User: How does a binder hold a surface made largely of loops, where exposed backbone groups are already content to bond with water? The target is a DUF835 domain-containing protein from an unclassified Thermococcus, possibly just one domain of it, and the binder is a nanobody.

Target: MMLVGITTYSFLTINPPEMPIIKIPRGGAFYTTSKDTVERLIRTMQETGNGVLITRDPPKDLRPLFQVFWVTKAAKGQVSDNIIAVSPTDIGILVDIVKKYLDSGHSLVVLDGFEYLVLENGFESTLKFLLSLKDFAISQGGTLVLLLEPRAFSEKQLKIIQREFEEFEF

Starting nanobody: QVQLVESGGGLVQAGGSLRLSCAASRSVFGVFRMGWYRQAPGKQRELVADIFRGGYTRYADSVKGRFTIARDNAKNTAYLQMNSLKPEDTAVYYCNAVVDNGEIEYLWGQGTQVTVSS

Modelled complex:
């Protein structure tokens, strides 16, 4: 890459941390159907050390600097510095713990695996969990992003979810 | 638009001290988190220290006991006090913040050189 001529980079203004500026609406509730969008949010949380990921599949090639709640039947409790395993049926405990992280200053919650929680707890109970978490995140000025797998839900269930969550792309 | 304004780097002898500052360029509604990363030539960027809205702090193992991070909530400013500096602390130090400016914004400073001579 030549530094002179048609390059759009300024020689001295190329940002040494080559990280894009990312903006997320404050106090929001969003869904995405894109795993790529979730992966970008995970990278943002890793770069900033700020955020909570609730997932069935913790990042494997990454030592998280953000908080991970691994929803699994295979383990329980502290797995590593920033990974805590929680039973899928302990959603009340999960809500209480995630709220503490939001209160301390984590600005973003990403939920991956809502359909698994629904399978384990039923739609109504899991929706109450999701809405409680959403309301608390908003009250703290933070944002909740849901990875939605539409094929896991009826049309009626999708309409209920989409009433509360706006589609989001970065 | 909010930018992070960094200051306090420079050249210092081993065993010396420096204090880095990082401030938002204008008022924001709040700061969720502020901290520093550093990058030495040929190395990956690493978290040095950060501080959350509620006062919770984290430090890299290599700096614990020598560095202290603090914030002034009224000024939306963080400070990194770096004591007992070693040549291996030589790096570009980047301020990073998560702020509420009507949106949740993820901001990086331009970096400040810290050089520790033996």
């Amino acid at each position: 890459m030549m530094l002179v001529g048609i390059t759009t980079y300024s020689f001295l203004t190329i940002n040494p941390p080559e990280m894009p500026i990312i903006k997320i609406p404050r106090g929001g509730a969003f869904y995405t159907t894109s795993k790529d969008t979730v992966e970008r949010l995970i990278r943002t949380m890793q770069e900033t050390g700020n955020g909570v990921l609730i997932t069935r599949d913790p990042p494997k090639d990454l030592r998280p600097l953000f908080q991970v709640f691994w929803v699994t039947k295979a383990a329980k409790g502290q797995v590593s510095d920033n990974i805590i395993a929680v039973s899928p049926t302990d959603i009340g405990i999960l809500v209480d713990i995630v709220k503490k992280y939001l209160d301390s200053g984590h600005s973003l919650v990403v939920l991956d695996g809502f359909e698994y929680l629904v399978l384990e707890n039923g739609f109504e109970s899991t929706l109450k969990f999701l809405l409680s978490l959403k309301d608390f995140a908003i009250s703290q000025g933070g944002t909740l992003v849901l990875l939605l797998e539409p094929r896991a839900f009826s049309e009626k269930q999708l309409k209920i979810i989409q009433r509360e969550f706006e589609e989001f792309e970065f | 638009q909010v930018q992070l304004v960094e200051s306090g780097g420079g050249l210092v002898q081993a065993g010396g001290s420096l204090r880095l500052s990082c401030a938002a360029s204008r008022s924001v509604f709040g700061v969720f988190r502020m901290g520093w990363y550093r990058q030495a030539p040929g190395k990956q960027r690493e978290l040095v220290a950060d501080i959350f809205r509620g006062g919770y702090t984290r430090y890299a193992d290599s700096v614990k006991g020598r560095f202290t991070i603090a914030r002034d909530n009224a000024k939306n400013t963080a400070y990194l006090q770096m004591n007992s500096l070693k040549p291996e602390d030589t790096a570009v130090y980047y301020c990073n913040a998560v702020v509420d400016n009507g949106e949740i914004e993820y901001l990086w400073g331009q970096g400040t050189q810290v050089t520790v001579s033996s």

Expert: It has to replace that water with well-aimed hydrogen bonds and close packing. The structures and outcomes discussed here are computer predictions, with none of the binding measured. Numbering runs sequentially along each chain, not by an antibody scheme.

User: The first round is Gly30Asn, in the nanobody's CDR1. What does it do?

Expert: Gly30 has no lasting contact with the target. The variant ranks lower than the start and has no reliable pose, so the start remains the working design. Contacts don't explain this, though glycine may allow a loop shape that asparagine resists.

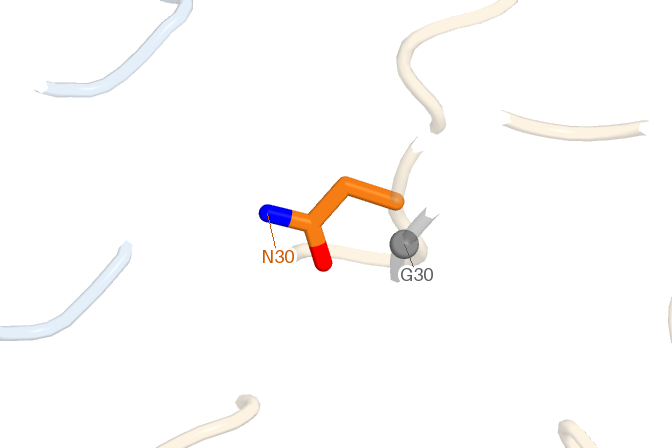
Gly30Asn overlaid on the earlier pose, with the old side chain gray and the new one orange; target residues, blue in these close-ups, are too distant to appear. Here and below, any dashes link polar atoms that lie close in one sampled model; the description keeps to bonds found in a majority of the models.

User: What about Arg53Glu + Ile104Leu?

Expert: Arg53, in CDR2, hydrogen-bonds to the backbone of target Leu102 and Gln140 and rests on Gly105. Ile104, in CDR3, pairs its backbone with target Ile24 and packs against Ile24, Arg26, Ser107 and Gly142. The pair is predicted to be very harmful, leaving the placement uncertain. Glutamate cannot donate hydrogen bonds to carbonyls as arginine does, and leucine branches differently, so either could be responsible.

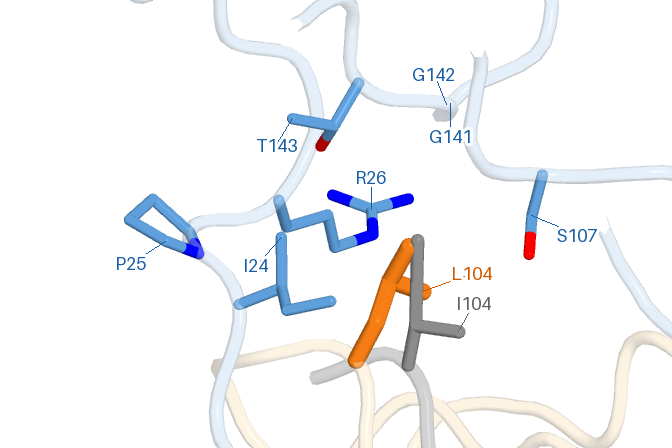
Ile104Leu among target Ile24, Arg26, Ser107 and Gly142.

User: And Val98Leu?

Expert: Val98, in CDR3, sits against target Thr48 and Asn50. The modelled interaction gets much weaker, and no trustworthy pose emerges. The longer side chain may be crowded in its present surroundings, where the binder's Tyr106 also presses on Thr48.

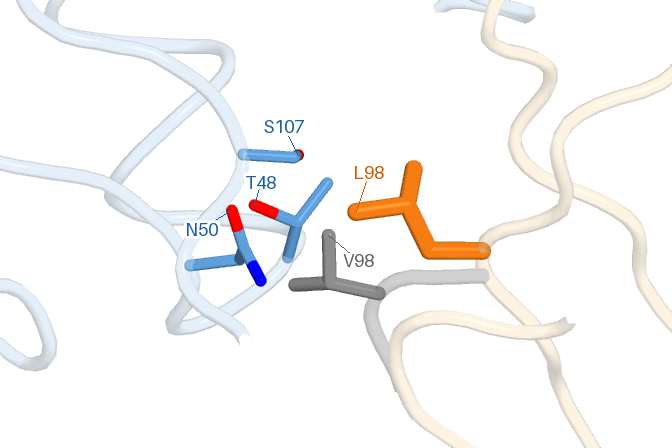
Val98Leu near target Thr48, Asn50 and Ser107.

User: How does Asp50Leu + Arg53Gly fare?

Expert: The binder's Asp50 only grazes target Thr48, while Arg53 bonds to the backbone of target Leu102 and Gln140. This variant ranks far lower, without a dependable pose. Glycine has no side chain to reach those groups, a plausible cause, but the swap at 50 may contribute too.

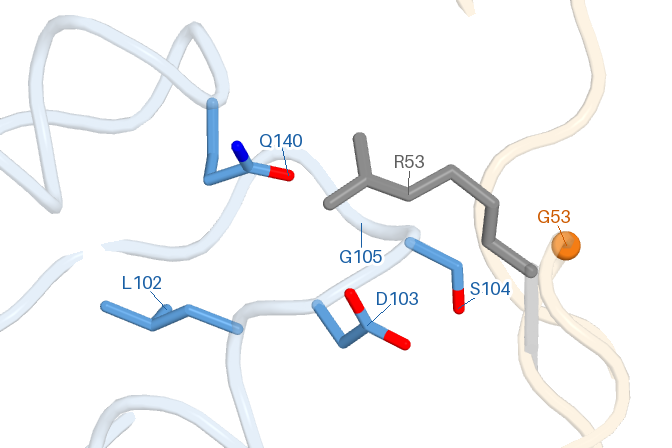
Arg53Gly beside target Leu102, Gly105 and Gln140.

User: What happens with Tyr106Phe?

Expert: Tyr106, in CDR3, lies against target Ile24, Thr44 and Thr48. The swap is computed to be strongly unfavorable, and the pose becomes uncertain. Only a hydroxyl is removed, and it had no evident hydrogen bond to the target, so the contacts leave this unexplained.

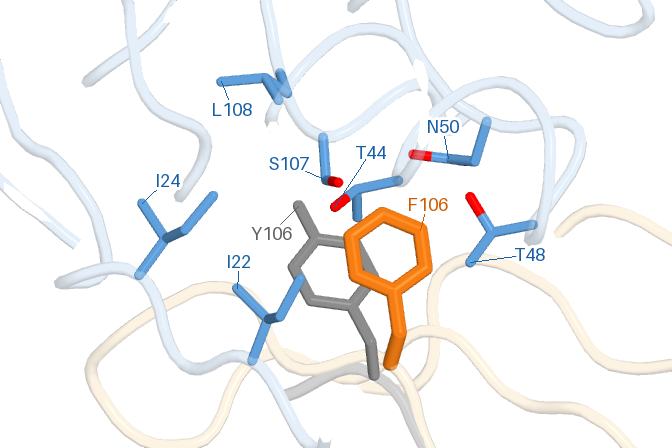
Tyr106Phe overlaid on the earlier pose, near target Ile24, Thr44 and Thr48.

User: Next comes Arg58Tyr + Asp100Asn.

Expert: Arg58, in CDR2, hydrogen-bonds to the backbone of target Gly49 and Leu65, and Asp100, in CDR3, forms a salt bridge with target Arg26. The modelled interaction weakens sharply, with no convincing placement. Tyrosine probably cannot reproduce arginine's bonds, and asparagine lacks the charge for the salt bridge, but their effects can't be separated.

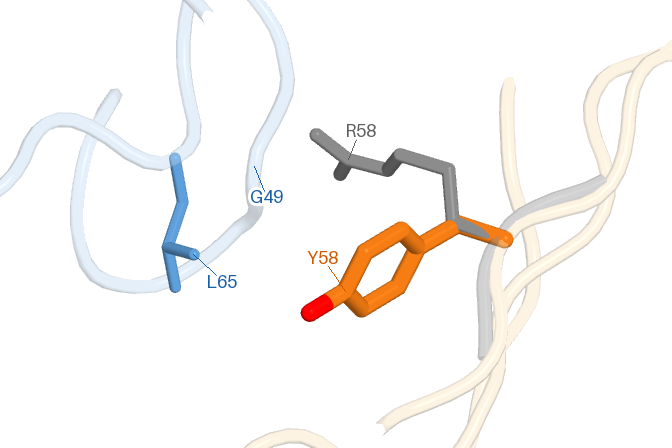
Arg58Tyr overlaid on the earlier pose, by target Gly49 and Leu65.

User: What does Val98Leu + Tyr106Leu give?

Expert: Val98 touches target Thr48 and Asn50, and Tyr106 touches target Ile24, Thr44 and Thr48. Together the swaps rank higher, and this becomes the working design. Leu98 keeps valine's partners, while Leu106 retains only Thr48. The binder's Arg33 gains packing on target Gly49, while its Asn96 and Trp108 stop packing on Thr48 and Glu47, respectively.

Since Val98Leu alone is predicted to be very harmful, context matters. Removing the ring at 106 may make room for a larger residue at 98, although Tyr106Leu has no separate test.

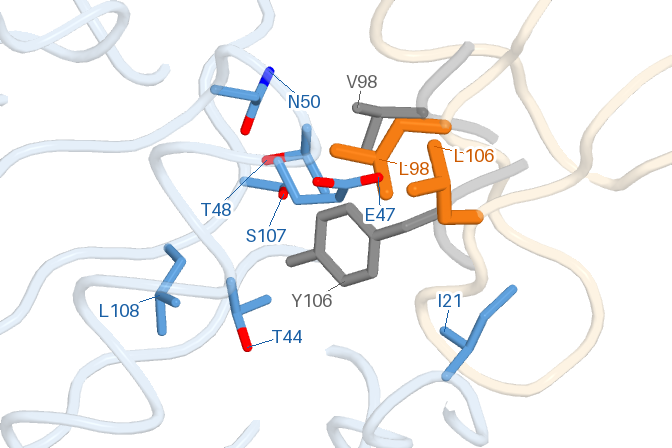
Val98Leu + Tyr106Leu near target Thr44, Thr48 and Asn50.

User: From there, what about Arg33Lys + Glu103Asp?

Expert: Arg33, in CDR1, hydrogen-bonds to the backbone of target Thr48 and packs on Thr48 and Gly49. Glu103, in CDR3, leans on target Lys23. The combination is predicted to be helpful, and both swaps are carried forward. Lys33 keeps the hydrogen bond and now packs on target Gly49 and Asn50, while Asp103 merely brushes the target from Lys23 to Arg26. Lysine's slimmer tip may suit this loop, but neither swap can be credited alone.

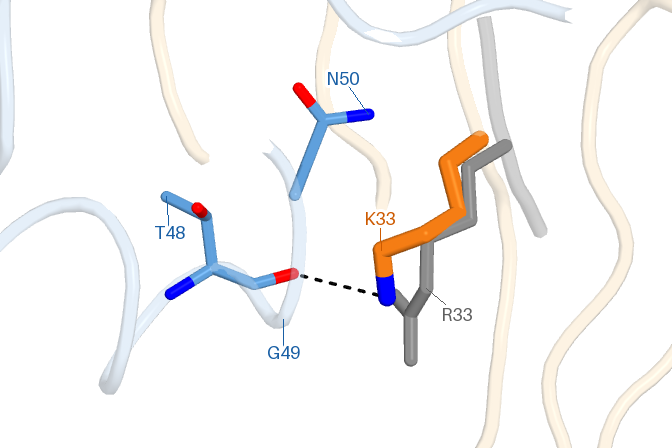
Arg33Lys against target Thr48, Gly49 and Asn50.

User: And Asn96Asp?

Expert: Asn96, in CDR3, now scarcely reaches target Glu47. The modelled interaction gets stronger, so the swap joins the working design. Asp96 has no persistent target contact, but the framework's Trp108 gains packing on target Pro20. The effect is probably indirect, perhaps through how CDR3 sits.

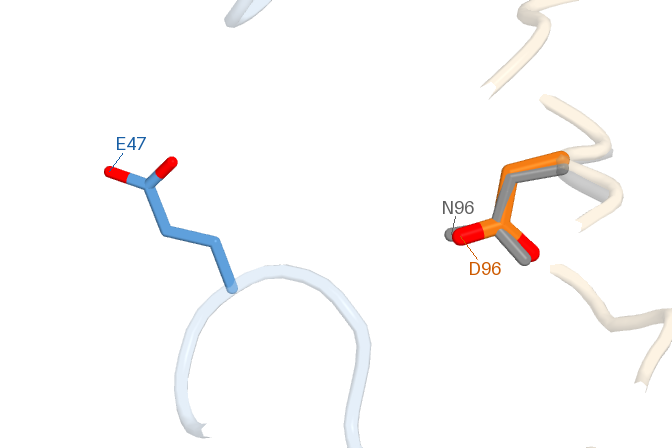
Asn96Asp near target Glu47.

User: How does Arg58Asp + Ile104Val compare?

Expert: Arg58 still bonds to the backbone of target Gly49 and Leu65, and Ile104 nestles among target Ile24, Arg26, Ser107 and Gly142. The pair ranks much lower and yields no reliable pose. Aspartate removes a hydrogen-bond donor and valine fills less space, and this round cannot apportion the loss.

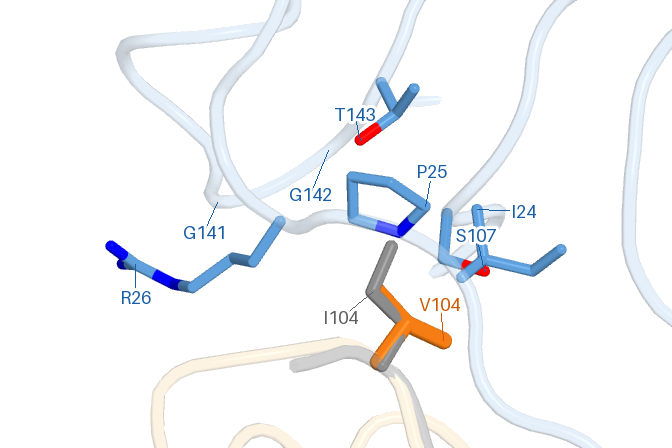
Ile104Val overlaid on the earlier pose, among target Ile24, Arg26, Ser107 and Gly142.

User: What does Phe52Asn do?

Expert: Phe52, in CDR2, covers target Gly105 and His106. The change is computed to be highly unfavorable, with the placement left in doubt. Glycine exposes a flat stretch of backbone to an aromatic ring, and a small polar amide probably cannot cover it as well.

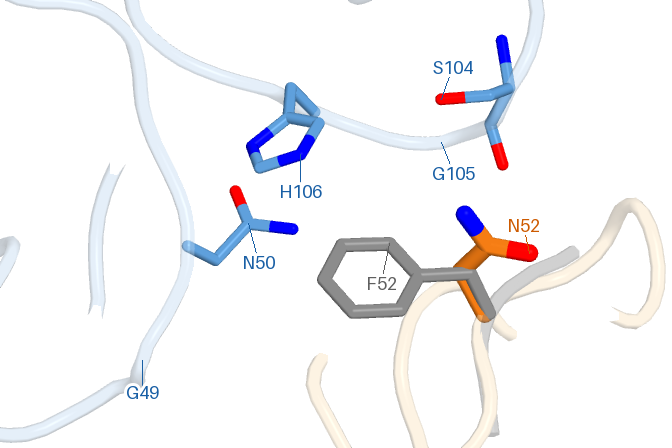
Phe52Asn overlaid on the earlier pose, by target Gly105 and His106.

User: And Arg58Asp by itself?

Expert: It replaces the arginine bonded to target Gly49 and Leu65. The modelled interaction is much weaker, again without a credible pose. This swap is therefore enough for a large predicted loss, and the cost of Ile104Val stays unknown. A short, negative side chain is likely a poor partner for backbone carbonyl oxygens.

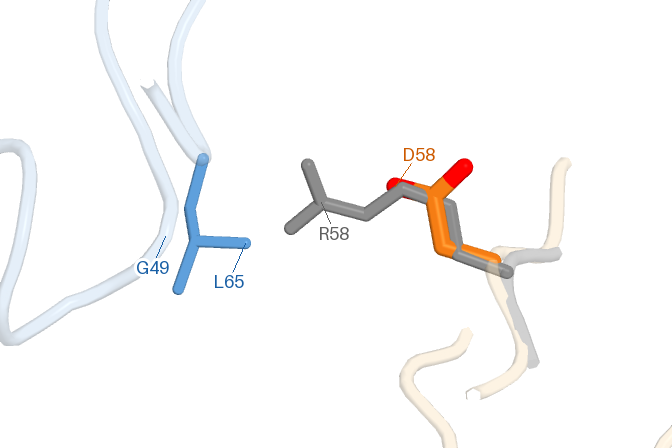
Arg58Asp overlaid on the earlier pose, by target Gly49 and Leu65.

User: What about Phe32Leu + Lys33Tyr?

Expert: Phe32, in CDR1, packs on target Gly105, Ser107 and Gly141, and Lys33 bonds to the backbone of target Thr48 while touching Gly49 and Asn50. The swaps are predicted to be severely harmful, and no pose is dependable. The cause could be the loss of a flat ring over the glycines, a bulky ring replacing a flexible donor, or both.

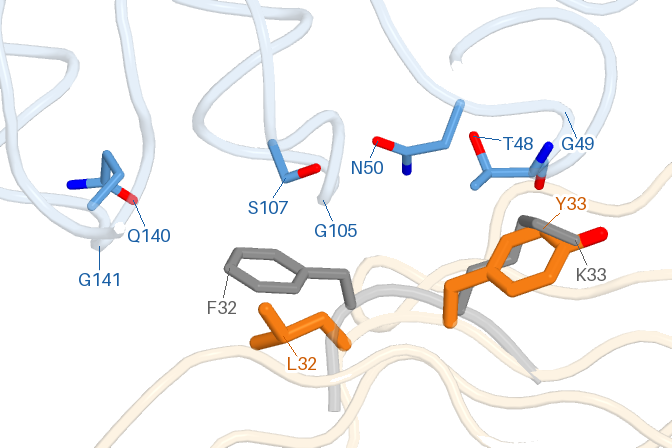
Phe32Leu + Lys33Tyr overlaid on the earlier pose, near target Thr48, Gly49, Gly105 and Gly141.

User: How about Asp103Glu + Ile104Leu?

Expert: Asp103 lightly touches the target from Lys23 to Arg26, and Ile104 contacts target Ile24, Arg26, Ser107 and Gly142. The variant ranks far below the working design. Glu103 packs on target Lys23, and Leu104 keeps the backbone bond and the packing on Ile24 and Ser107 but loses Arg26 and Gly142.

The pose also shifts. The binder's Glu105 gains target Ile21, but Arg45 leaves target Met19, Trp108 leaves target Pro20, and Leu106 loses a backbone bond to target Ile22. Leucine's different branching may displace CDR3, though the restored glutamate could share the blame.

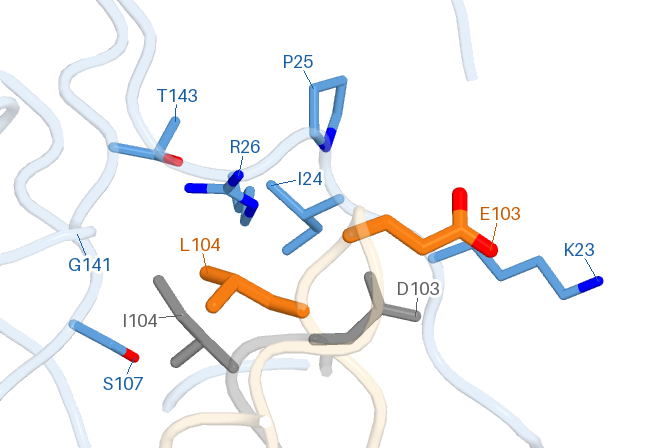
Asp103Glu + Ile104Leu near target Lys23, Ile24, Arg26 and Ser107.

User: And Arg58His + Glu105Gln?

Expert: Arg58 reaches the backbone of target Gly49 and Leu65, and the binder's Glu105 packs on target Lys23. This is computed to be very unfavorable, with no settled pose. Histidine is probably too short to replace arginine, and glutamine gives up a negative charge beside a lysine, so either may matter.

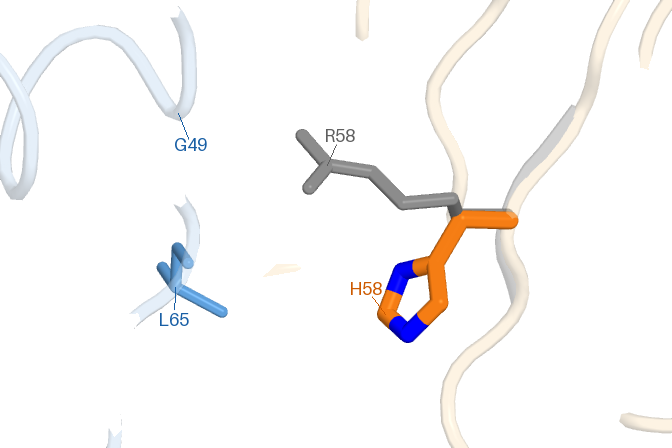
Arg58His overlaid on the earlier pose, by target Gly49 and Leu65.

User: Which design comes out best overall?

Expert: The one carrying Arg33Lys + Asn96Asp + Val98Leu + Glu103Asp + Tyr106Leu. It ranks far higher than the start, and its interface is predicted with confidence.

Final nanobody: QVQLVESGGGLVQAGGSLRLSCAASRSVFGVFKMGWYRQAPGKQRELVADIFRGGYTRYADSVKGRFTIARDNAKNTAYLQMNSLKPEDTAVYYCDALVDNGDIELLWGQGTQVTVSS

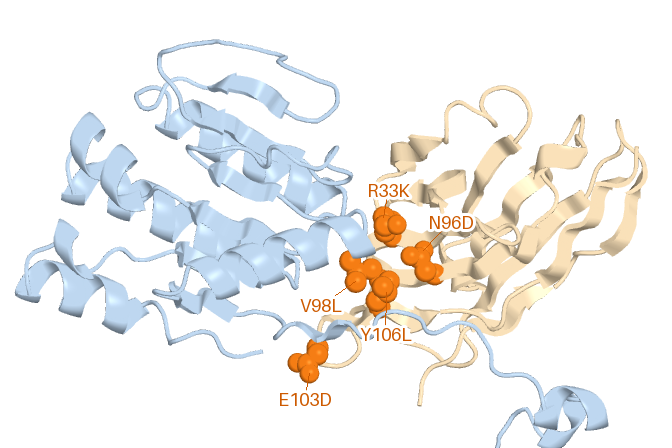
The whole final complex, with the target pale blue, the binder pale orange and the side chains that differ from the start as orange spheres.

User: So what does this target want from a binder?

Expert: The predictions favor long, positive hydrogen-bond donors aimed at its backbone: Lys33 to target Thr48, Arg53 to target Leu102 and Asp103 in the final pose, and Arg58 to target Gly49 and Leu65. They also favor aromatic rings at binder positions 32 and 52, around target Gly105. Among these, only 52 and 58 have single-swap evidence.

In CDR3, the favored pattern has Ile104 and Leu106 pairing backbones with target Ile24 and Ile22, leucines at 98 and 106 together against target Thr48, and aspartate at 96. The binder's Asp100 and Glu105 meet target Arg26 and Lys23, while its framework residues Arg45, Tyr94 and Trp108 gather on target Met19.

The predictions argue against an acid at 58, a small polar residue at 52, asparagine at 30, phenylalanine at 106, and leucine at 98 while Tyr106 remains. Replacing Arg53 or Ile104 also looks risky, though that evidence comes only from paired swaps.